The target is a chalcone isomerase domain-containing protein from Acinetobacter.

Target sequence: MATAFQKIAISTALVMGCSFCPWAQAQSLNQCGNGPLMVGQKQVGMASYFAQNCSQFWEKQNIQMDFSYTQNIPEWAFKRAATHLLKRNVKDAKIHALFNPITDLYRPVRSGDLYRLKYNHATQTLSLSLNQQGLGQLKHPLAQQYFNIWLGPQPFSAKLKQQLLN

Starting binder sequence: NIEEELKKAVEKALEAKKQGDDIDKEEVKELFEELIELYKEIVKNGIKLSSDMKSFLSKNAKEIADLADKLDDDSPSFDVPFDILFLAN

Predicted starting complex, target first:
């Protein structure tokens, strides 16, 4: 998988003397790992983690998480799970409330849905899309902390975190 | 009959929820432990639930989630409403 994506990588940073390169943040991402999304004993989908450099800390670069669902999940259940995991990983109530604009965009999950979270490090912008349709964005210095749900010290699943960061 | 046991356990939990601030949290935890064991048995044995039972579970899963959210920091109870939803699929 990673080898195939390496051939698709596109970079505009080849311009010599790149002291003014507004497109320098359009780098390709590499798939670093993936694993099953489990709720209890039931697999509800697969998660995949992408980064500019899979050996670099996720906090210091552009990253992406893909969530491919294979189960229907009503909106209330999806939001309940996300809210719980966020509170567990982001203890400051002010920071937790910061992410309401993103969690409020969640819709009912249907089998076959692909949710994508992208983070642009240079612009400090977190973007959410469903099936390649943009749902919204959050621009904030702390927006990257949303990924603590999967990659933080008390993640959704320690096993999944290791599979993602492999 | 495991389907009847499951219905009774869910009905007891819904009735317990009606007590509001007087909820007997230990009774609710015991009901949730029973629901977890019923869920495991249904899944392990591949038991197919009737359409009426699936509809009952689907209609009541959110109310069970509201009840679970009233319990103290009990991680197994957090998943019970989700288990109920998956049985309704």
């Amino acid at each position: 998988m990673a080898t195939a994506f390496q051939k698709i990588a596109i970079s505009t940073a080849l311009v010599m003397g790149c002291s003014f390169c507004p497109w320098a943040q359009a780098q390709s991402l590499n798939q670093c790992g993936n694993g099953p999304l489990m709720v209890g004993q039931k697999q509800v989908g697969m998660a995949s983690y992408f980064a500019q450099n899979c050996s670099q800390f996720w906090e210091k670069q552009n990253i992406q998480m893909d969530f491919s669902y294979t189960q229907n999940i009503p909106e209330w259940a999806f939001k309940r799970a996300a809210t719980h995991l966020l509170k567990r990983n982001v203890k400051d109530a002010k920071i937790h409330a910061l992410f309401n604009p993103i969690t409020d965009l969640y819709r009912p999950v249907r089998s076959g849905d692909l949710y994508r979270l992208k983070y642009n490090h240079a612009t400090q912008t977190l973007s959410l899309s469903l099936n390649q349709q943009g749902l919204g964005q959050l621009k904030h210095p702390l927006a990257q902390q949303y990924f603590n749900i999967w990659l933080g010290p008390q993640p959704f699943s320690a096993k999944l975190k290791q599979q993602l960061l492999n | 009959n495991i389907e009847e046991e499951l219905k009774k356990a869910v009905e007891k939990a819904l009735e317990a929820k009606k007590q509001g601030d007087d909820i007997d949290k230990e009774e609710v935890k015991e009901l949730f432990e029973e629901l977890i064991e019923l869920y495991k048995e249904i899944v392990k044995n591949g038991i197919k639930l009737s359409s009426d039972m699936k509809s009952f579970l689907s209609k009541n899963a959110k109310e069970i989630a509201d009840l679970a959210d009233k319990l103290d920091d009990d991680s197994p109870s957090f998943d019970v409403p989700f288990d109920i939803l998956f049985l309704a699929n």

All structures and binding outcomes here are computed predictions, not laboratory measurements.

## Design 1: Positions 81 and 85

Problem: In the binder's fourth helix, Pro81 grazes target Trp76 and Arg80, while Leu85 rests on target Pro74 and Trp76. What happens if we mutate proline 81 to arginine and leucine 85 to asparagine?

Solution: Predicted affinity falls sharply, so the starting binder remains the working design. No reliable bound structure emerges. Lost hydrophobic packing or repulsion from target Arg80 could be responsible.

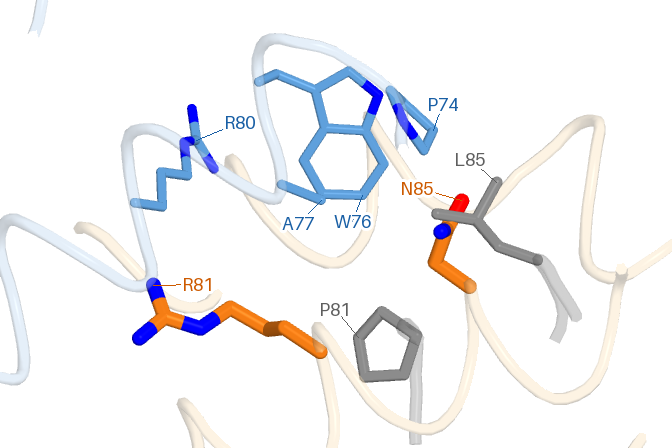
Leucine 85 to asparagine and proline 81 to arginine near target Pro74, Trp76 and Arg80, with old side chains gray, new ones orange and target residues blue. Dashes in these pictures mark polar contacts in a single prediction; the discussion ignores those that don't recur across predictions.

## Design 2: Position 81

Problem: Given its light contact with target Trp76 and Arg80, what about changing only proline 81 to isoleucine?

Solution: The calculation strongly disfavors this. Ile81 finds no lasting contact, and binder Phe78 loses its backbone hydrogen bond to target Arg80. Proline may set the local backbone shape.

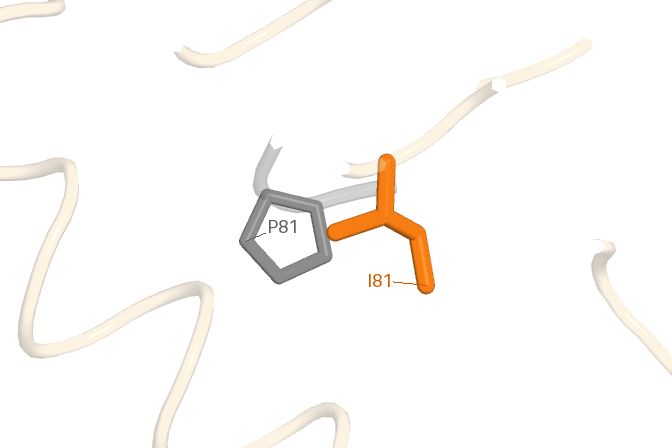
Proline 81 to isoleucine, with the old binder overlaid on the new pose.

## Design 3: Positions 40 and 62

Problem: Binder Lys40, in helix 2, has no stable target contact; Lys62, in helix 3, lies against target Trp76. What follows from lysine 40 to phenylalanine and lysine 62 to arginine?

Solution: The pair is predicted to be neutral and is not kept. Phe40 reaches target Gln41 and Arg62 stays on Trp76, but binder Phe78 stops packing against target Arg80. Gain and loss may cancel.

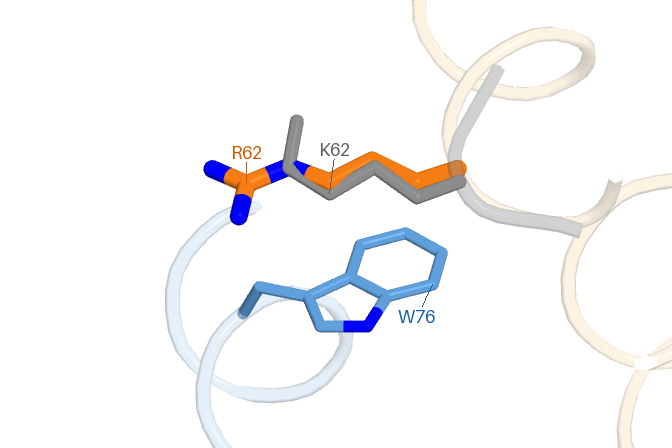
Lysine 62 to arginine beside target Trp76.

## Design 4: Position 17

Problem: Binder Lys17, in helix 1, makes no persistent target contact. Does lysine 17 to alanine matter?

Solution: Predicted affinity holds about level, and lysine stays. Ala17 is also outside the interface, which probably explains the tolerance, although binder Phe82 loses contact with target Val39.

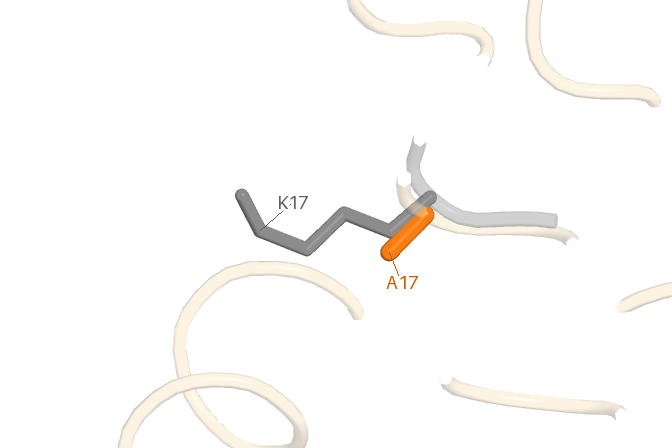
Lysine 17 to alanine, with no target residue nearby.

## Design 5: Positions 39 and 65

Problem: Binder Tyr39, in helix 2, brushes target Lys42, and Ala65, in helix 3, sits against target Trp76 and Arg80. How do tyrosine 39 to phenylalanine and alanine 65 to leucine fare?

Solution: They are predicted to be highly deleterious, leaving no trustworthy complex. Leucine may overfill the space alanine occupies, though the mutations cannot be judged separately.

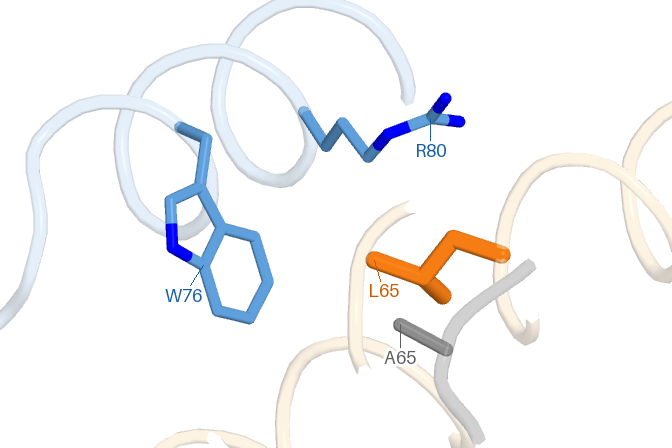
Alanine 65 to leucine beside target Trp76 and Arg80.

## Design 6: Positions 86 and 89

Problem: Binder Phe86, in helix 4, covers target Val39, Lys42 and Val44, while the terminal Asn89 skims target Gln71 and Asn72. What do you expect from phenylalanine 86 to tryptophan and asparagine 89 to histidine?

Solution: The pair is predicted to be harmless, but is not adopted. Trp86 keeps that packing and hydrogen-bonds to the backbone of target Val39; His89 grazes Gln71, and binder Tyr39 meets target Gln41. This patch seems to accommodate a larger ring without rewarding it.

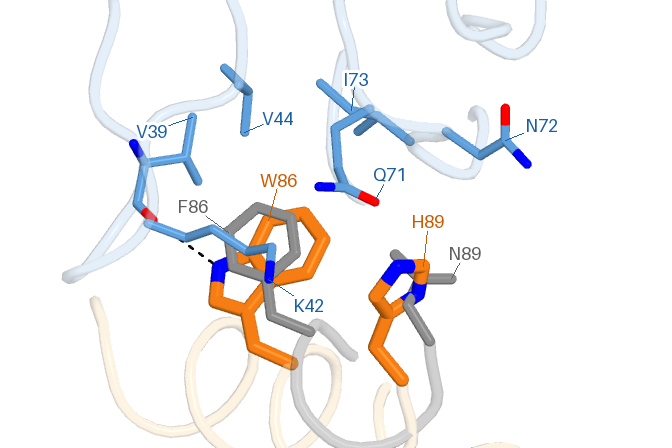
Phenylalanine 86 to tryptophan and asparagine 89 to histidine near target Val39, Lys42, Val44 and Gln71.

## Design 7: Position 79

Problem: Binder Asp79, in helix 4, has no regular partner on the target. What does reversing its charge, aspartate 79 to lysine, do?

Solution: The calculation shows no real preference, so aspartate remains. Lys79 finds no partner either, suggesting that charge matters little here.

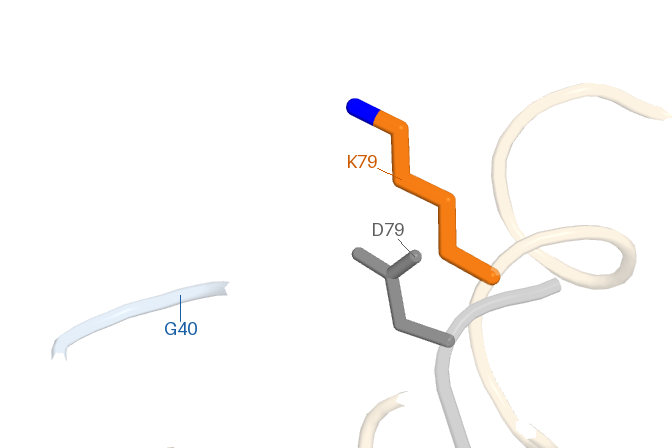
Aspartate 79 to lysine near target Gly40.

## Design 8: Positions 78 and 82

Problem: In helix 4, binder Phe78 leans on target Arg80 and His84, its backbone hydrogen-bonded to Arg80. Phe82 contacts target Val39, Ile73 and Ala77. What comes of phenylalanine 78 to lysine and phenylalanine 82 to leucine?

Solution: This design is inferior by the score. Lys78 retains the hydrogen bond but packs only against His84, and Leu82 reaches only Ala77. The rings probably cover this surface more fully.

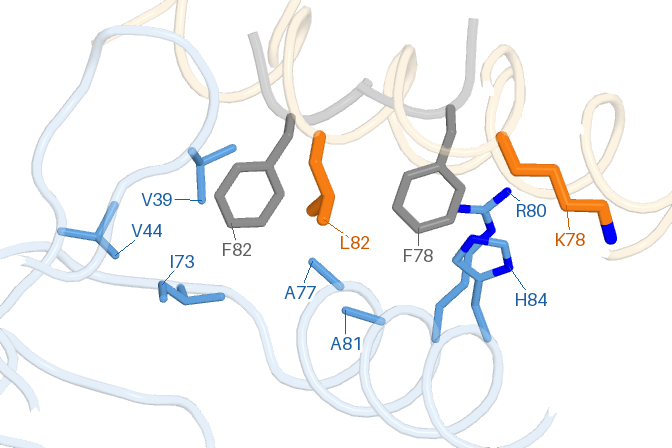
Phenylalanine 78 to lysine and phenylalanine 82 to leucine near target Val39, Ile73, Ala77, Arg80 and His84.

## Design 9: Position 78

Problem: What if we remove only the ring lying on target Arg80 and His84, with phenylalanine 78 to alanine?

Solution: Predicted affinity falls. Ala78 keeps the backbone bond and the His84 contact but no longer packs against Arg80, suggesting that the ring itself contributes.

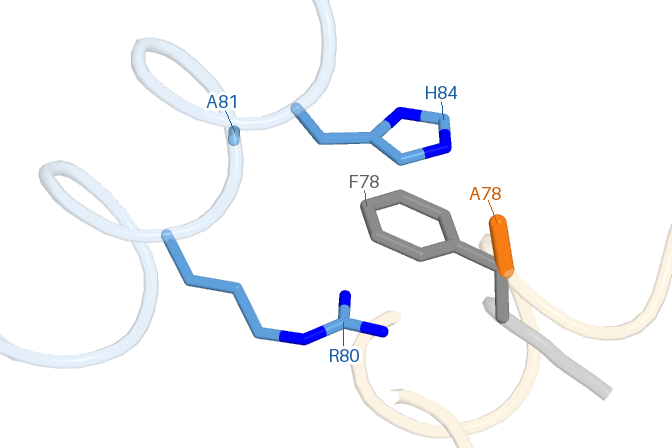
Phenylalanine 78 to alanine beside target Arg80, Ala81 and His84.

## Design 10: Positions 85 and 86

Problem: Binder Leu85 meets target Pro74 and Trp76, and Phe86 meets target Val39, Lys42 and Val44. How about leucine 85 to glycine and phenylalanine 86 to aspartate?

Solution: Together they are predicted to be very harmful, and the binder cannot be placed with confidence. Stripping away hydrophobic surface is the likely cause; glycine may also loosen the helix.

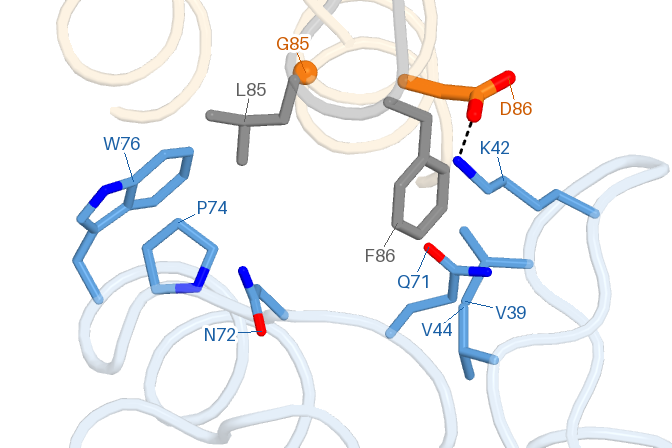
Leucine 85 to glycine and phenylalanine 86 to aspartate near target Val39, Lys42, Val44, Pro74 and Trp76.

## Design 11: Positions 62 and 69

Problem: In helix 3, binder Lys62 touches target Trp76, and Asp69 forms a salt bridge with target Arg80. What results from lysine 62 to methionine and aspartate 69 to leucine?

Solution: The calculation disfavors the pair. The binder shifts, putting Met62 against target Trp76 and Arg80, and Leu69 against Arg80, Thr83 and His84. Binder Asp66 takes over the salt bridge, but Arg80 loses its packing with Ala65 and its bond to the Phe78 backbone. The original bridge may help align the binder.

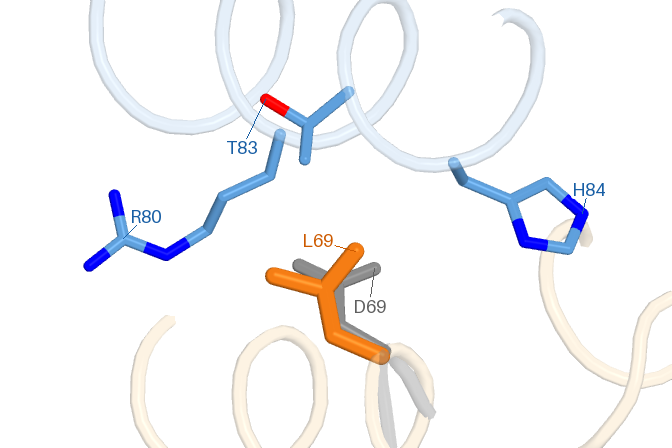
Aspartate 69 to leucine near target Arg80, Thr83 and His84, with the old binder overlaid on the new pose.

## Design 12: Positions 61 and 86

Problem: Binder Ala61, in helix 3, abuts target Trp76, while Phe86 covers target Val39, Lys42 and Val44. Where do alanine 61 to tryptophan and phenylalanine 86 to tyrosine lead?

Solution: The result is far inferior by the score, with no dependable bound arrangement. Crowding against Trp76 is plausible, but the tyrosine may share the blame.

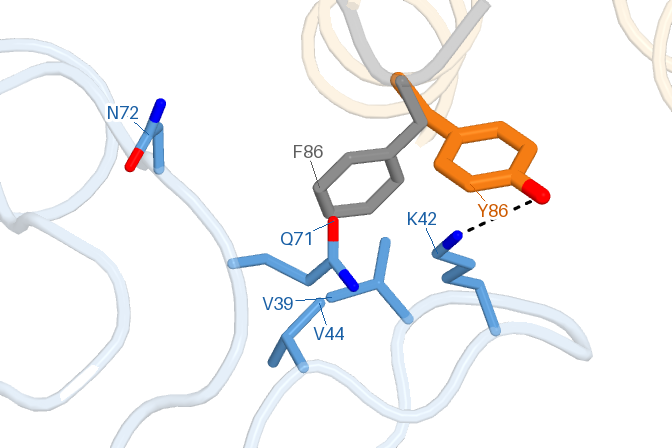
Phenylalanine 86 to tyrosine near target Val39, Lys42 and Val44.

## Design 13: Position 82

Problem: Binder Phe82 sits among target Val39, Ile73 and Ala77. What does adding a hydroxyl, phenylalanine 82 to tyrosine, do?

Solution: The mutation is predicted to be beneficial and enters the working design. Tyr82 packs only against Ala77 but hydrogen-bonds to the target backbone at Ala77 and Ala81. These bonds probably anchor the ring well enough to outweigh the reduced packing.

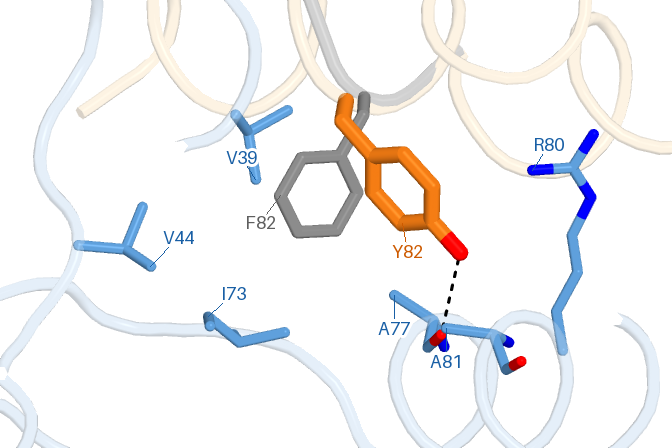
Phenylalanine 82 to tyrosine near target Val39, Ile73, Ala77 and Ala81.

## Design 14: Positions 61 and 85

Problem: Binder Ala61 and Leu85 both touch target Trp76, and Leu85 also touches Pro74. How do alanine 61 to leucine and leucine 85 to lysine compare?

Solution: Predicted affinity falls steeply. Leu61 still meets Trp76, but Lys85 leaves it, keeping Pro74 and hydrogen-bonding to the backbone of target Asn72, which loses its bond to binder Asn89. Position 85 probably needs a hydrophobic residue, though bulk at 61 may also hurt.

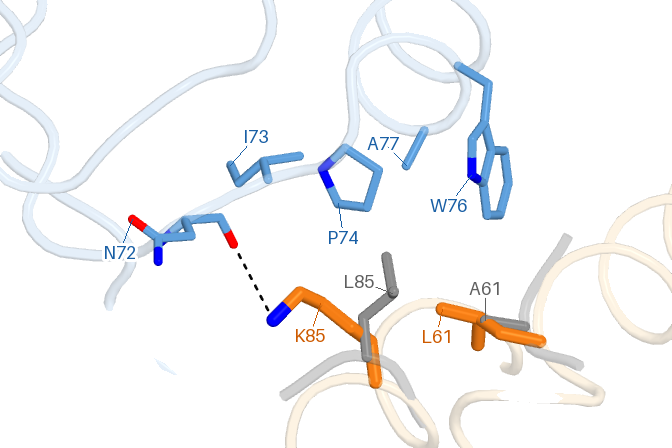
Alanine 61 to leucine and leucine 85 to lysine near target Asn72, Pro74 and Trp76.

## Design 15: Positions 40 and 83

Problem: Neither binder Lys40 nor Asp83, in helix 4, consistently touches the target. What is the effect of lysine 40 to asparagine and aspartate 83 to leucine?

Solution: The pair is predicted to be helpful and is carried forward. Asn40 stays clear, Leu83 brushes target Val39, and binder Phe78 gains contact with target Ala81. Removing a charge near a hydrophobic patch may help, but these contacts do not settle the cause.

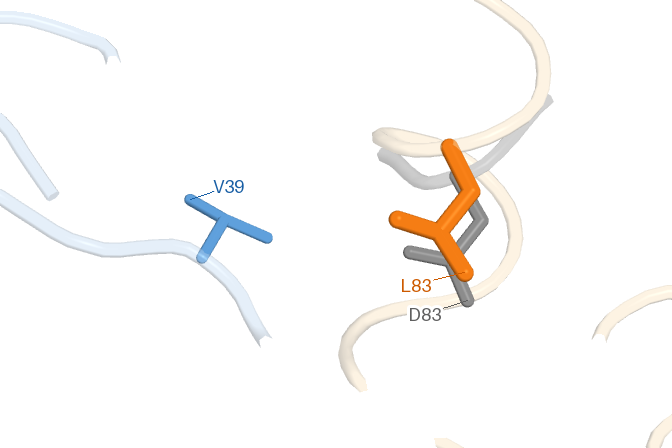
Aspartate 83 to leucine near target Val39.

## Design 16: Positions 78 and 83

Problem: Binder Phe78 now lies on target Arg80, Ala81 and His84, and Leu83 grazes target Val39. What about phenylalanine 78 to tyrosine and leucine 83 to valine?

Solution: This is predicted to be deleterious. Tyr78 adds a hydrogen bond to the Arg80 backbone but loses Ala81, while Val83 still grazes Val39. Despite new contacts elsewhere, binder Asp74 loses a hydrogen bond to target His84. The hydroxyl may displace the ring, though valine could also contribute.

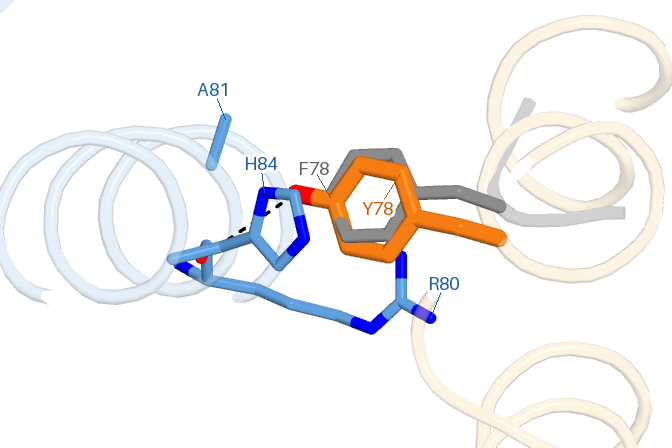
Phenylalanine 78 to tyrosine beside target Arg80, Ala81 and His84.

## Design 17: Positions 32 and 89

Problem: Binder Phe32, in helix 2, lacks a lasting target contact, and Asn89 now hydrogen-bonds to target Gln71. What follows from phenylalanine 32 to leucine and asparagine 89 to glutamine?

Solution: Predicted affinity rises, and both mutations are kept. Gln89 rests against target Asn72 and hydrogen-bonds to its backbone, although binder Asp74 loses its bond to target His84. Glutamine's longer reach may help, or Leu32, still off the interface, may act indirectly.

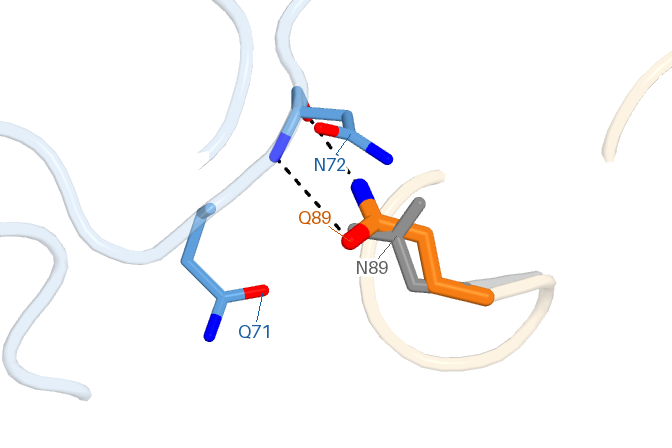
Asparagine 89 to glutamine beside target Gln71 and Asn72.

## What the predictions favor

Design 17 is the best overall, far superior to the start by the score. It carries the new residues Leu32, Asn40, Tyr82, Leu83 and Gln89, and its interface is confidently predicted.

Final binder sequence: NIEEELKKAVEKALEAKKQGDDIDKEEVKELLEELIELYNEIVKNGIKLSSDMKSFLSKNAKEIADLADKLDDDSPSFDVPYLILFLAQ

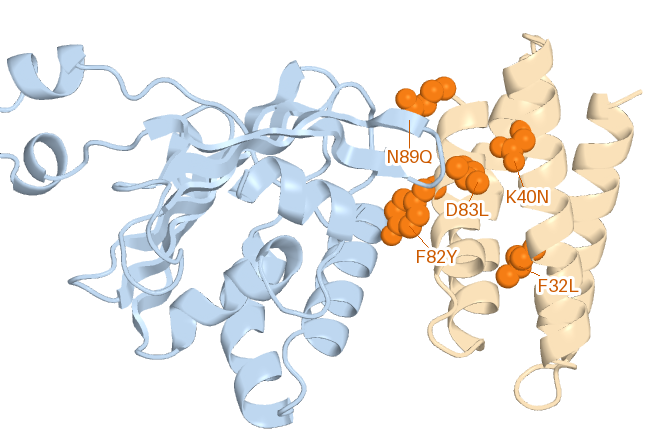
The final complex, with the target pale blue, the binder pale orange and mutated side chains as orange spheres.

Binder helices 3 and 4 carry the interface, centered on target Trp76 and Arg80. In helix 3, the predictions favor small residues at 61 and 65 and aspartate at 69 for the salt bridge. In helix 4, they favor phenylalanine at 78, proline at 81, a hydrogen-bonding tyrosine at 82, leucine at 85, and phenylalanine or tryptophan at 86 over target Val39, Lys42 and Val44. Leucine at 83 and glutamine at 89 also appear suitable. Of these preferences, only those at 78, 81 and 82 rest on single mutations.

The predictions argue against replacing binder Pro81, removing the ring at 78, crowding target Trp76, or trading the hydrophobic side chains at 85 and 86 for small or charged ones.